# Side-chain changes in an antibody Fv against a MerR family regulator

The target was a MerR family transcriptional regulator from Capnocytophaga, possibly a single domain of it: MEERISKEEIIRLYNIEVSFFNDLVSSGLIQTEVINNTTYLHYDQLSAFERFTNWHYDLEVNMAGLEIIHHLLEQIEALKR

The starting antibody Fv was: VH: QVQLQESGPGLVKPSETLSLTCTVSGFSISGDIWHWVRQAPGKGLEWLGVIAGDFFAKYNTPFTSRLTISVDTSKNQFSLKLSSVTAADTAVYYCARSFNQGFEHWGQGTLVTVSS VL: EIVLTQSPDFQSVTPKEKVTITCRASQSSNSRKHWYQQKPDQSPKLLIKHATTLESGIPSRFSGSGSGTDFTLTINSLEAEDAATYYCQQKDSKPYTFGQGTKLEIK

The predicted pose of the binder on its target:
């Protein structure tokens, strides 16, 4: 059985704005599946989702900031190789 | 299972620097949000600051000139340094992990006494 | 900054009674209000997050309610082990702040 959670359940469990979830998806920071007109987040995406949520709500990082930070961290890891 | 443990000297002289370390086990410190909170004897809880992974921190306003929070990812630890301490800084110091916007994991706390 | 004022500061209560603790915020804000229980010589323990959501493993006699400036923690049938100090917290705006605490003792 594949482990996944609906967008509606995510929004309820994490108490986030729908627009924030949508922005994470549209920016490519998290990946989702649509099955029978319902959007799902696969469990292997949960840690990334939780990290972006913590940065957004606890550190007041906006979507542009999340994208820049993510890109820069990828560049730093590439340079350490 | 996530566990946090504070360590450091229990006694610090006035005007010196209070230095504490929180060791995290069962979870990687990188990319997550880590807090320090303190509680003076018989008093309430006071949030000191937060650090996100190893890249930036934010501090409660009264502490911005005296407080530094830092991370050592190789040891899976984050630390607190509070300079120029006085008796008013005597407290139990807690490290805490923020998850789902609540502080769901706390260390056991360590008492630091500022006294000559 | 947002100041949280709890009421009462102290209450001596009888087992099985319903207990209500209130938390009033100095400014209206979102629902990022949390409740913690702290027993003597222990770390705080998260009970309620986001004003109303019971944390996993917390007995159902605890509940939270409220919005805007007024928030409430309710213990429906007090147990002896509920003797503790209770703190509300806000994480809507930095600096994050706690209420001054409410100490419950058993008669």
């Amino acid at each position: 059985m594949e482990e996944r959670i609906s967008k509606e359940e995510i929004i309820r469990l994490y108490n986030i704005e729908v627009s924030f979830f949508n922005d994470l998806v549209s920016s490519g920071l998290i990946q989702t599946e649509v099955i029978n007109n319902t959007t799902y987040l696969h469990y292997d995406q949960l840690s990334a989702f939780e990290r972006f949520t913590n940065w957004h709500y606890d550190l007041e990082v906006n979507m542009a900031g999340l994208e820049i930070i993510h890109h820069l961290l990828e560049q730093i890891e590439a340079l350490k190789r | 299972q996530v566990q946090l443990q504070e360590s450091g000297p229990g006694l610090v002289k006035p005007s010196e620097t209070l230095s504490l370390t929180c060791t995290v086990s069962g979870f990687s410190i990188s990319g997550d949000i880590w807090h320090w909170v303190r509680q003076a004897p018989g008093k309430g809880l006071e949030w000191l600051g937060v650090i996100a992974g190893d890249f930036f921190a934010k501090y409660n306003t009264p502490f911005t000139s005296r407080l530094t929070i830092s991370v050592d990812t190789s040891k899976n630890q984050f630390s607190l340094k509070l300079s120029s301490v006085t008796a008013a800084d005597t407290a139990v110091y807690y490290c805490a992990r923020s998850f789902n916007q609540g502080f769901e994991h706390w260390g056991q706390g360590t008492l630091v006494t500022v006294s000559s | 900054e947002i100041v949280l004022t709890q009421s009462p500061d102290f209450q001596s209560v009888t087992p099985k009674e319903k207990v209500t603790i209130t938390c009033r915020a100095s400014q209206s804000s979102n629902s990022r209000k949390h409740w913690y229980q702290q027993k003597p010589d222990q770390s705080p323990k998260l009970l309620i997050k986001h004003a109303t959501t019971l944390e996993s493993g917390i007995p159902s006699r605890f509940s939270g309610s409220g919005s805007g400036t007024d928030f409430t923690l309710t213990i429906n049938s007090l147990e002896a082990e509920d003797a503790a100090t209770y703190y509300c917290q806000q994480k809507d705006s930095k600096p994050y702040t706690f209420g001054q605490g409410t100490k419950l003792e058993i008669k």

Residues are numbered sequentially along each chain, not by an antibody scheme. The site centred on the target helix running from Glu50 to Leu59, which offered hydrophobic surface at Trp55 and Leu59 beside the charged Asp58. Target Leu13, Tyr14 and Asn15 formed a neighbouring patch.

All structures and binding changes here were computed predictions, not laboratory measurements.

## Heavy-chain Phe55→Ile

Phe55→Ile in CDR-H2 left predicted binding about level with the starting design, which remained the incumbent, or best design so far. Both side chains only grazed target Trp55, so there was apparently little to lose.

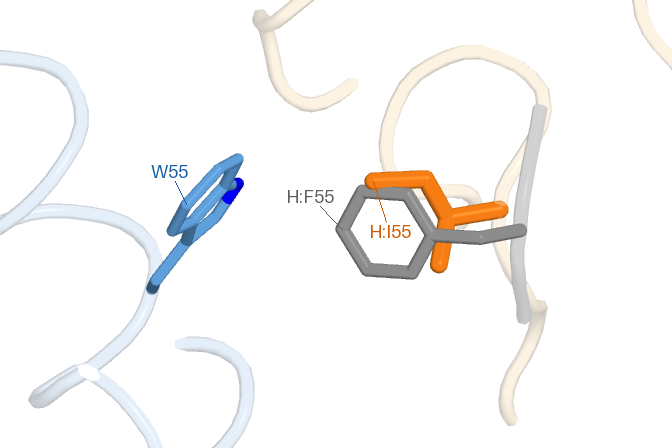
Heavy-chain Phe55→Ile beside target Trp55, with the old side chain gray, the new one orange and target residues blue. Each close-up shows one of several predicted models, with close polar atoms joined by dashes; the discussion ignores those that don't recur across predictions.

## Heavy-chain Gly31→Tyr and light-chain His50→Leu

Pairing Gly31→Tyr in CDR-H1 with His50→Leu in CDR-L2 made no appreciable predicted difference. The glycine had brushed target Arg51 and Trp55, whereas the tyrosine hydrogen-bonded to target Glu77. The leucine still rested on target Asn15 but could not keep the histidine's hydrogen bond, and light-chain Lys94 lost its salt bridge to target Glu60. These effects may have cancelled.

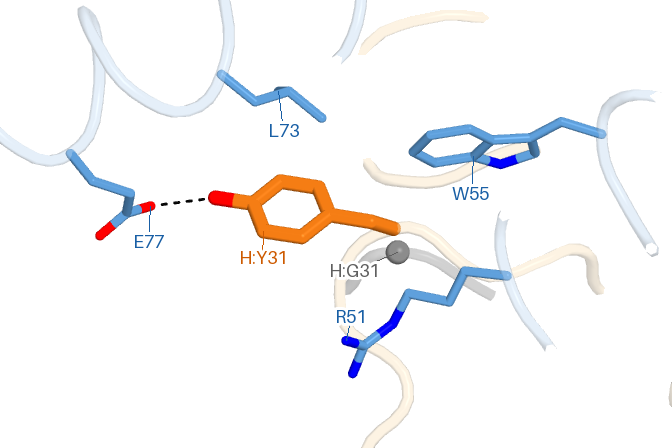
Heavy-chain Gly31→Tyr with target Arg51, Trp55, Leu73 and Glu77.

## Light-chain Tyr96→His

With Tyr96→His in CDR-L3, predicted binding held steady. Tyrosine had hydrogen-bonded to both the backbone and side chain of target Asp58. Histidine kept only the backbone bond, while CDR-H3 contacts rearranged around target Tyr14. The side-chain bond therefore seemed dispensable.

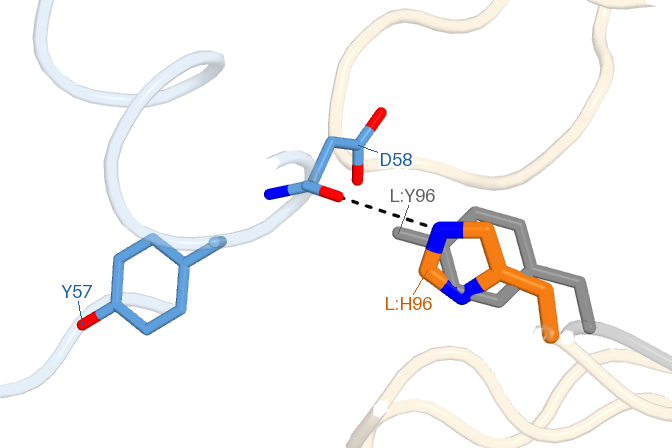
Light-chain Tyr96→His with target Tyr57 and Asp58.

## Heavy-chain Gln101→Gly

The CDR-H3 change Gln101→Gly was predicted to be roughly neutral. Glutamine had lain against target Tyr57 and hydrogen-bonded to the backbone of target Tyr14. Glycine gave up these contacts, but its own backbone bonded to target Asp58, perhaps compensating.

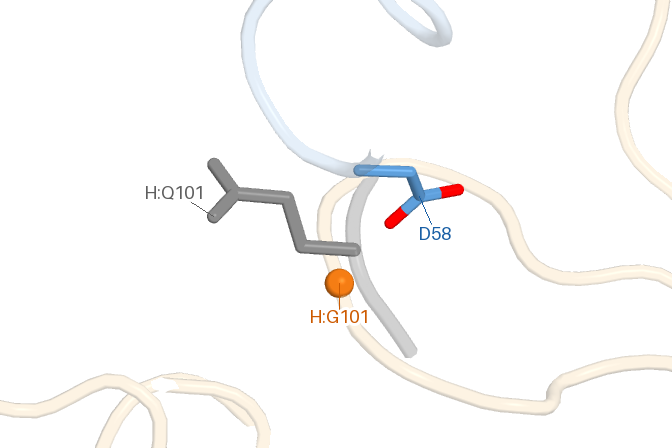
Heavy-chain Gln101→Gly near target Asp58, with the old binder laid onto the new pose.

## Heavy-chain Asn100→Asp and light-chain Arg32→Ile

Asn100→Asp in CDR-H3 and Arg32→Ile in CDR-L1 together brought a predicted loss. The asparagine had bonded to the backbone of target Leu13 and touched Tyr14, while the arginine leaned on target Tyr57. The mutant could not be placed reliably on the target, so contacts could not explain the loss or assign it to either change.

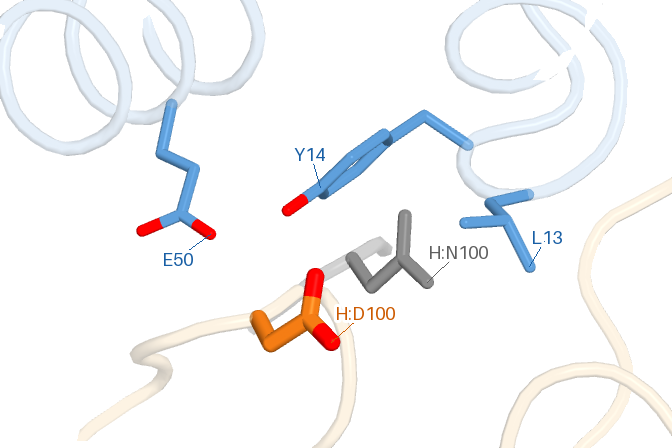
Heavy-chain Asn100→Asp with target Leu13, Tyr14 and Glu50.

## Heavy-chain Gly31→Phe and Ala52→Trp

The mutant carrying Gly31→Phe in CDR-H1 and Ala52→Trp in CDR-H2 roughly matched the incumbent in predicted binding. The phenylalanine reached target Leu73, and the tryptophan covered target Trp55, Leu59 and Ile69, where alanine had met only Leu59. However, heavy-chain Phe56 came away from target Leu59, so the added bulk may have displaced useful packing.

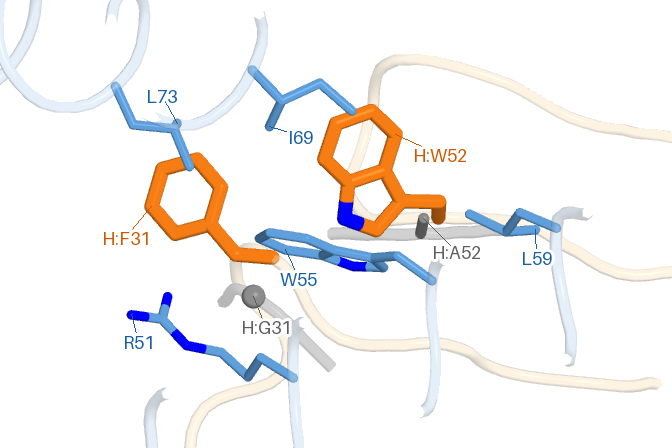
Heavy-chain Ala52→Trp and Gly31→Phe with target Arg51, Trp55, Leu59, Ile69 and Leu73.

## Heavy-chain Ala52→Leu and light-chain Tyr96→Phe

Combining Ala52→Leu with Tyr96→Phe was predicted to boost binding, and this mutant became the incumbent. Leucine kept alanine's contact with target Leu59 and added target Trp55, a plausible match of nonpolar surfaces. Phenylalanine, lacking the tyrosine hydroxyl, packed against target Asp58 instead of hydrogen-bonding to it. Neither change was tested alone, so the credit belonged to the pair.

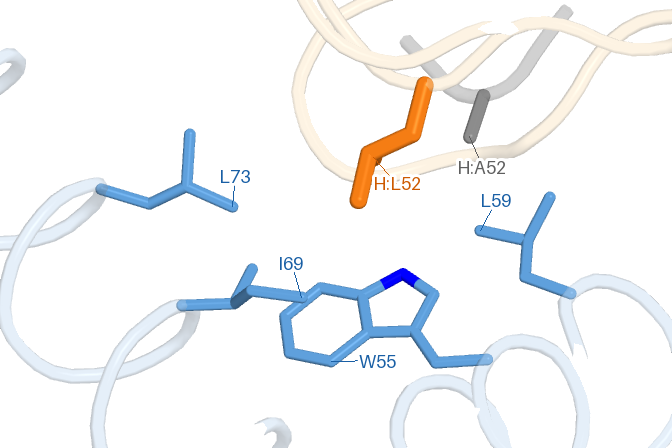
Heavy-chain Ala52→Leu with target Trp55, Leu59, Ile69 and Leu73.

## Heavy-chain Phe55→Ile and Gln101→Arg

Phe55→Ile with Gln101→Arg diminished predicted binding relative to the new incumbent. Heavy-chain Phe55 now lay against target Leu73, as did its replacement. Arginine preserved the contact with target Tyr57, but its hydrogen bond went to the backbone of target Asn15 rather than Tyr14.

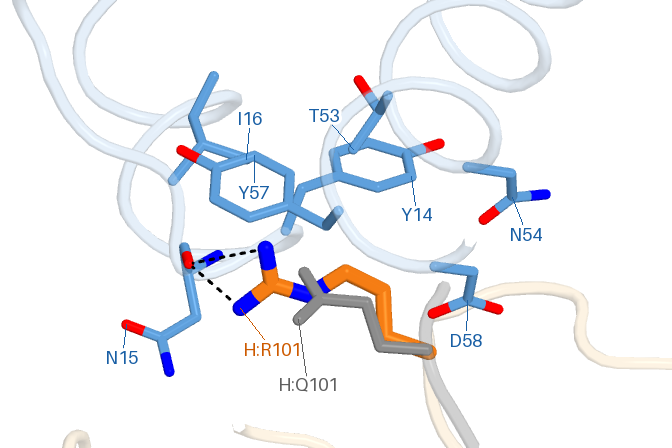
Heavy-chain Gln101→Arg among target residues including Tyr14, Asn15, Asn54 and Tyr57.

## Heavy-chain Gln101→Arg

On its own, Gln101→Arg also gave a predicted loss, with the same switch from target Tyr14 to Asn15. Light-chain Lys94 lost its packing against target Glu60 as well. Because glycine had been tolerated without the Tyr14 bond, arginine's length or charge was a likelier cause than that missing bond.

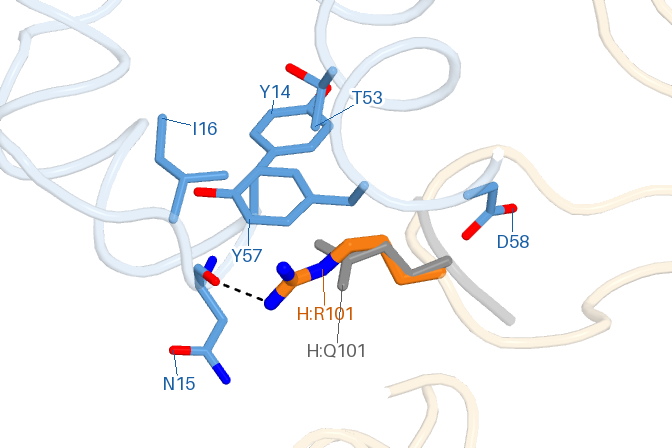
Heavy-chain Gln101→Arg with target Tyr14, Asn15, Tyr57 and Asp58.

## Heavy-chain Ser98→Thr

Ser98→Thr in CDR-H3 produced a predicted gain and was carried forward. Threonine retained serine's hydrogen bond to target Asp58, packed against target Asn54 and Asp58, and bonded to Asn54 through its backbone. The backbone of heavy-chain Gly31 also gained a bond to target Trp55. The extra methyl group probably filled space while preserving the useful hydroxyl.

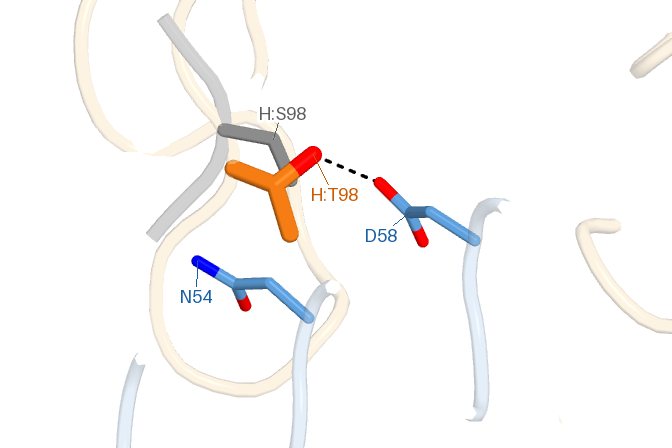
Heavy-chain Ser98→Thr with target Asn54 and Asp58.

## Heavy-chain Ile33→Val

In CDR-H1, Ile33→Val was predicted to boost binding and joined the incumbent. Valine kept isoleucine's contacts with target Asn54 and Asp58 but not Leu59. Around it, heavy-chain His35, Phe56 and Lys58 gained packing against target Asp58, Val61 and Leu59, respectively. A shorter side chain may have let its neighbours settle closer.

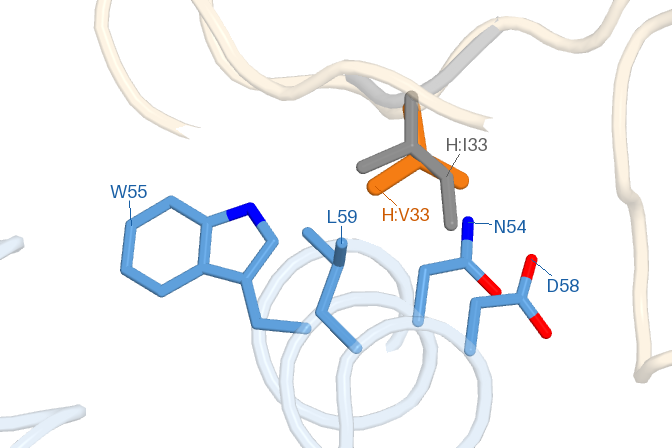
Heavy-chain Ile33→Val with target Asn54, Trp55, Asp58 and Leu59.

## Heavy-chain Gln101→Arg and light-chain Ser31→Thr

When Gln101→Arg was paired with Ser31→Thr in CDR-L1, the result was a predicted loss. Threonine, like serine, only skimmed target Asn15. Arginine bonded to the backbones of both target Tyr14 and Asn15, but light-chain Arg32 lost a hydrogen bond to target Tyr57, possibly through crowding or repulsion between the arginines.

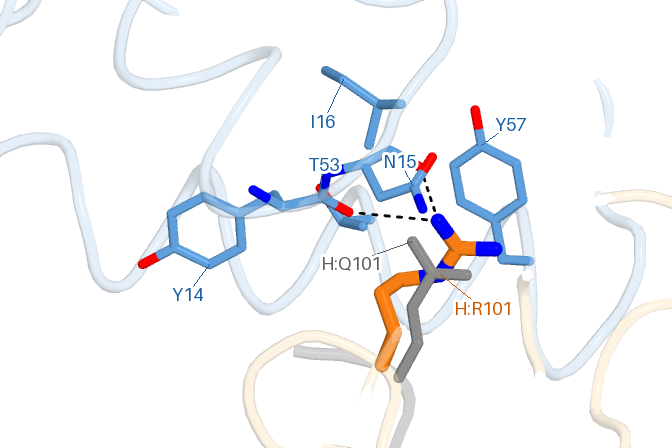
Heavy-chain Gln101→Arg with target Tyr14, Asn15, Ile16, Thr53 and Tyr57.

## Heavy-chain Phe56→Val and Gln101→Arg

Phe56→Val in CDR-H2, together with Gln101→Arg, was predicted to diminish binding sharply. The phenylalanine had spanned target Leu59 and Val61, but valine reached only Leu59. Arginine again bonded to target Tyr14 and Asn15, while heavy-chain Asn100 lost its bond to target Leu13 and light-chain Arg32 lost those to target Asn15 and Tyr57. Removing the ring may have compounded the arginine's cost, though it was never tested separately.

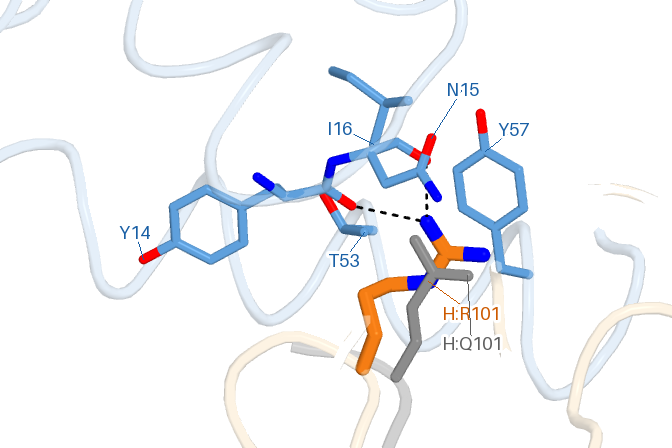
Heavy-chain Gln101→Arg beside target Tyr14, Asn15 and Tyr57.

## Heavy-chain Leu52→Phe

Leu52→Phe caused a large predicted loss. Leucine by now touched target Trp55, Leu59 and Ile69, whereas phenylalanine missed Ile69. Heavy-chain Phe56 and Lys58 also lost their packing against target Val61 and Leu59. A rigid ring probably fitted this patch less well than a branched chain, consistent with the earlier tryptophan mutant, in which heavy-chain Phe56 also lost a contact.

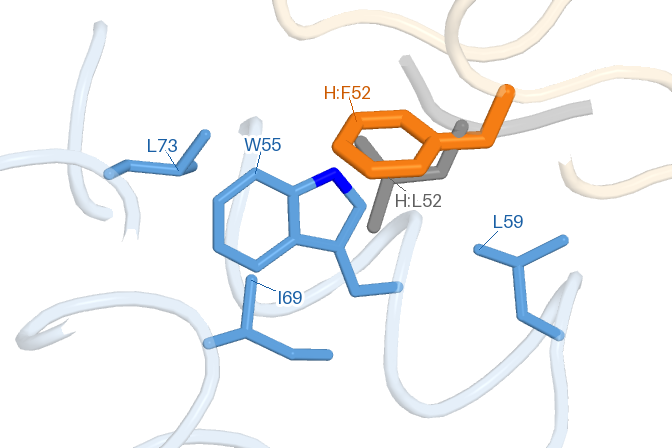
Heavy-chain Leu52→Phe with target Trp55, Leu59, Ile69 and Leu73.

## Heavy-chain Ser30→Asn

Ser30→Asn in CDR-H1 left predicted binding essentially unchanged, and the incumbent stood. Serine had made no consistent contact, while asparagine hydrogen-bonded to target Glu77. Such a peripheral bond may be worth little more than the bonds to water it replaces.

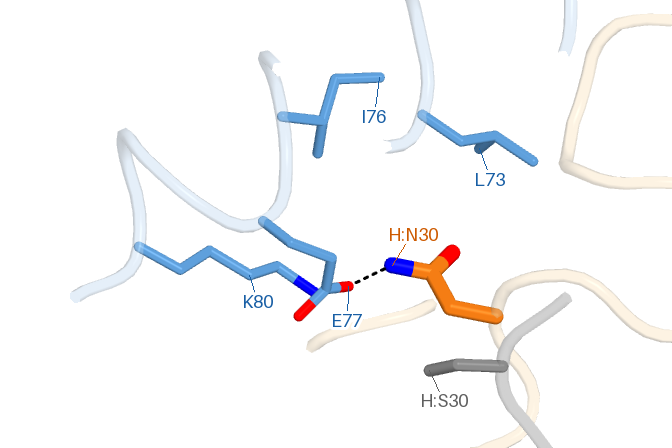
Heavy-chain Ser30→Asn with target Leu73, Ile76, Glu77 and Lys80.

## Heavy-chain Asp32→Glu and Gly53→Asn

Asp32→Glu in CDR-H1 and Gly53→Asn in CDR-H2 yielded a predicted gain, and both were kept. Aspartate had hydrogen-bonded to target Asn54. The longer glutamate instead lay along target Arg51 and formed a salt bridge, and the backbone of heavy-chain Gly31 bonded to that arginine too. The new asparagine only grazed target Leu73, where glycine had made no lasting contact. The salt bridge offered a plausible explanation, but neither change was isolated.

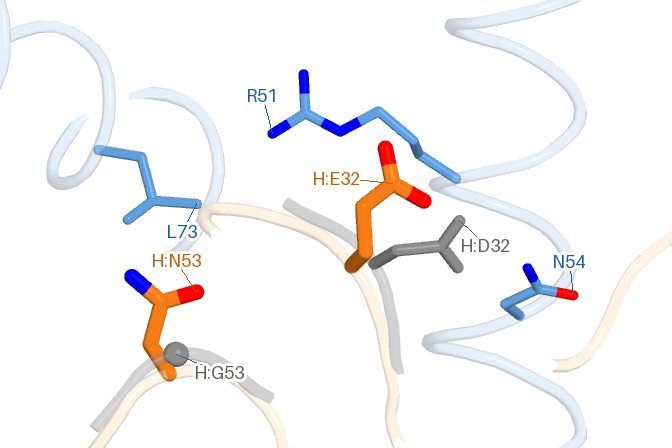
Heavy-chain Asp32→Glu and Gly53→Asn with target Arg51, Asn54 and Leu73.

## The resulting design and what the target favored

The best design overall was this last incumbent: VH: QVQLQESGPGLVKPSETLSLTCTVSGFSISGEVWHWVRQAPGKGLEWLGVILNDFFAKYNTPFTSRLTISVDTSKNQFSLKLSSVTAADTAVYYCARTFNQGFEHWGQGTLVTVSS VL: EIVLTQSPDFQSVTPKEKVTITCRASQSSNSRKHWYQQKPDQSPKLLIKHATTLESGIPSRFSGSGSGTDFTLTINSLEAEDAATYYCQQKDSKPFTFGQGTKLEIK

It carried heavy-chain Asp32→Glu, Ile33→Val, Ala52→Leu, Gly53→Asn and Ser98→Thr, plus light-chain Tyr96→Phe. Its interface was modelled with confidence, and its predicted gain over the start was large.

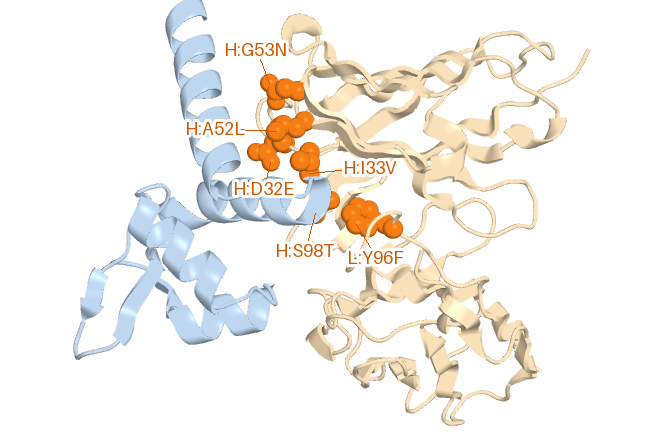
The whole final complex, with the target pale blue, the binder pale orange and the side chains that differ from the start as orange spheres.

The predictions favored a close, uncrowded fit around target Asp58 and Leu59. Asp58 took a salt bridge from light-chain Lys91, hydrogen bonds from heavy-chain His35 and Thr98, and packing from light-chain Phe96. The target's hydrophobic patch of Trp55, Leu59, Val61 and Ile69 suited a compact valine at heavy-chain 33, a branched leucine at 52 and probably an aromatic ring at 56. On the flanks, heavy-chain Glu32 and light-chain Lys94 complemented the charges of target Arg51 and Glu60, while the neutral amides of heavy-chain Asn100 and Gln101 bonded to the target backbone at Leu13 and Tyr14.

The predictions disfavored arginine at heavy-chain 101, phenylalanine at heavy-chain 52, and heavy-chain Asp100 combined with light-chain Ile32. Mutants that added a hydrogen bond to the outlying target Glu77 showed no predicted benefit.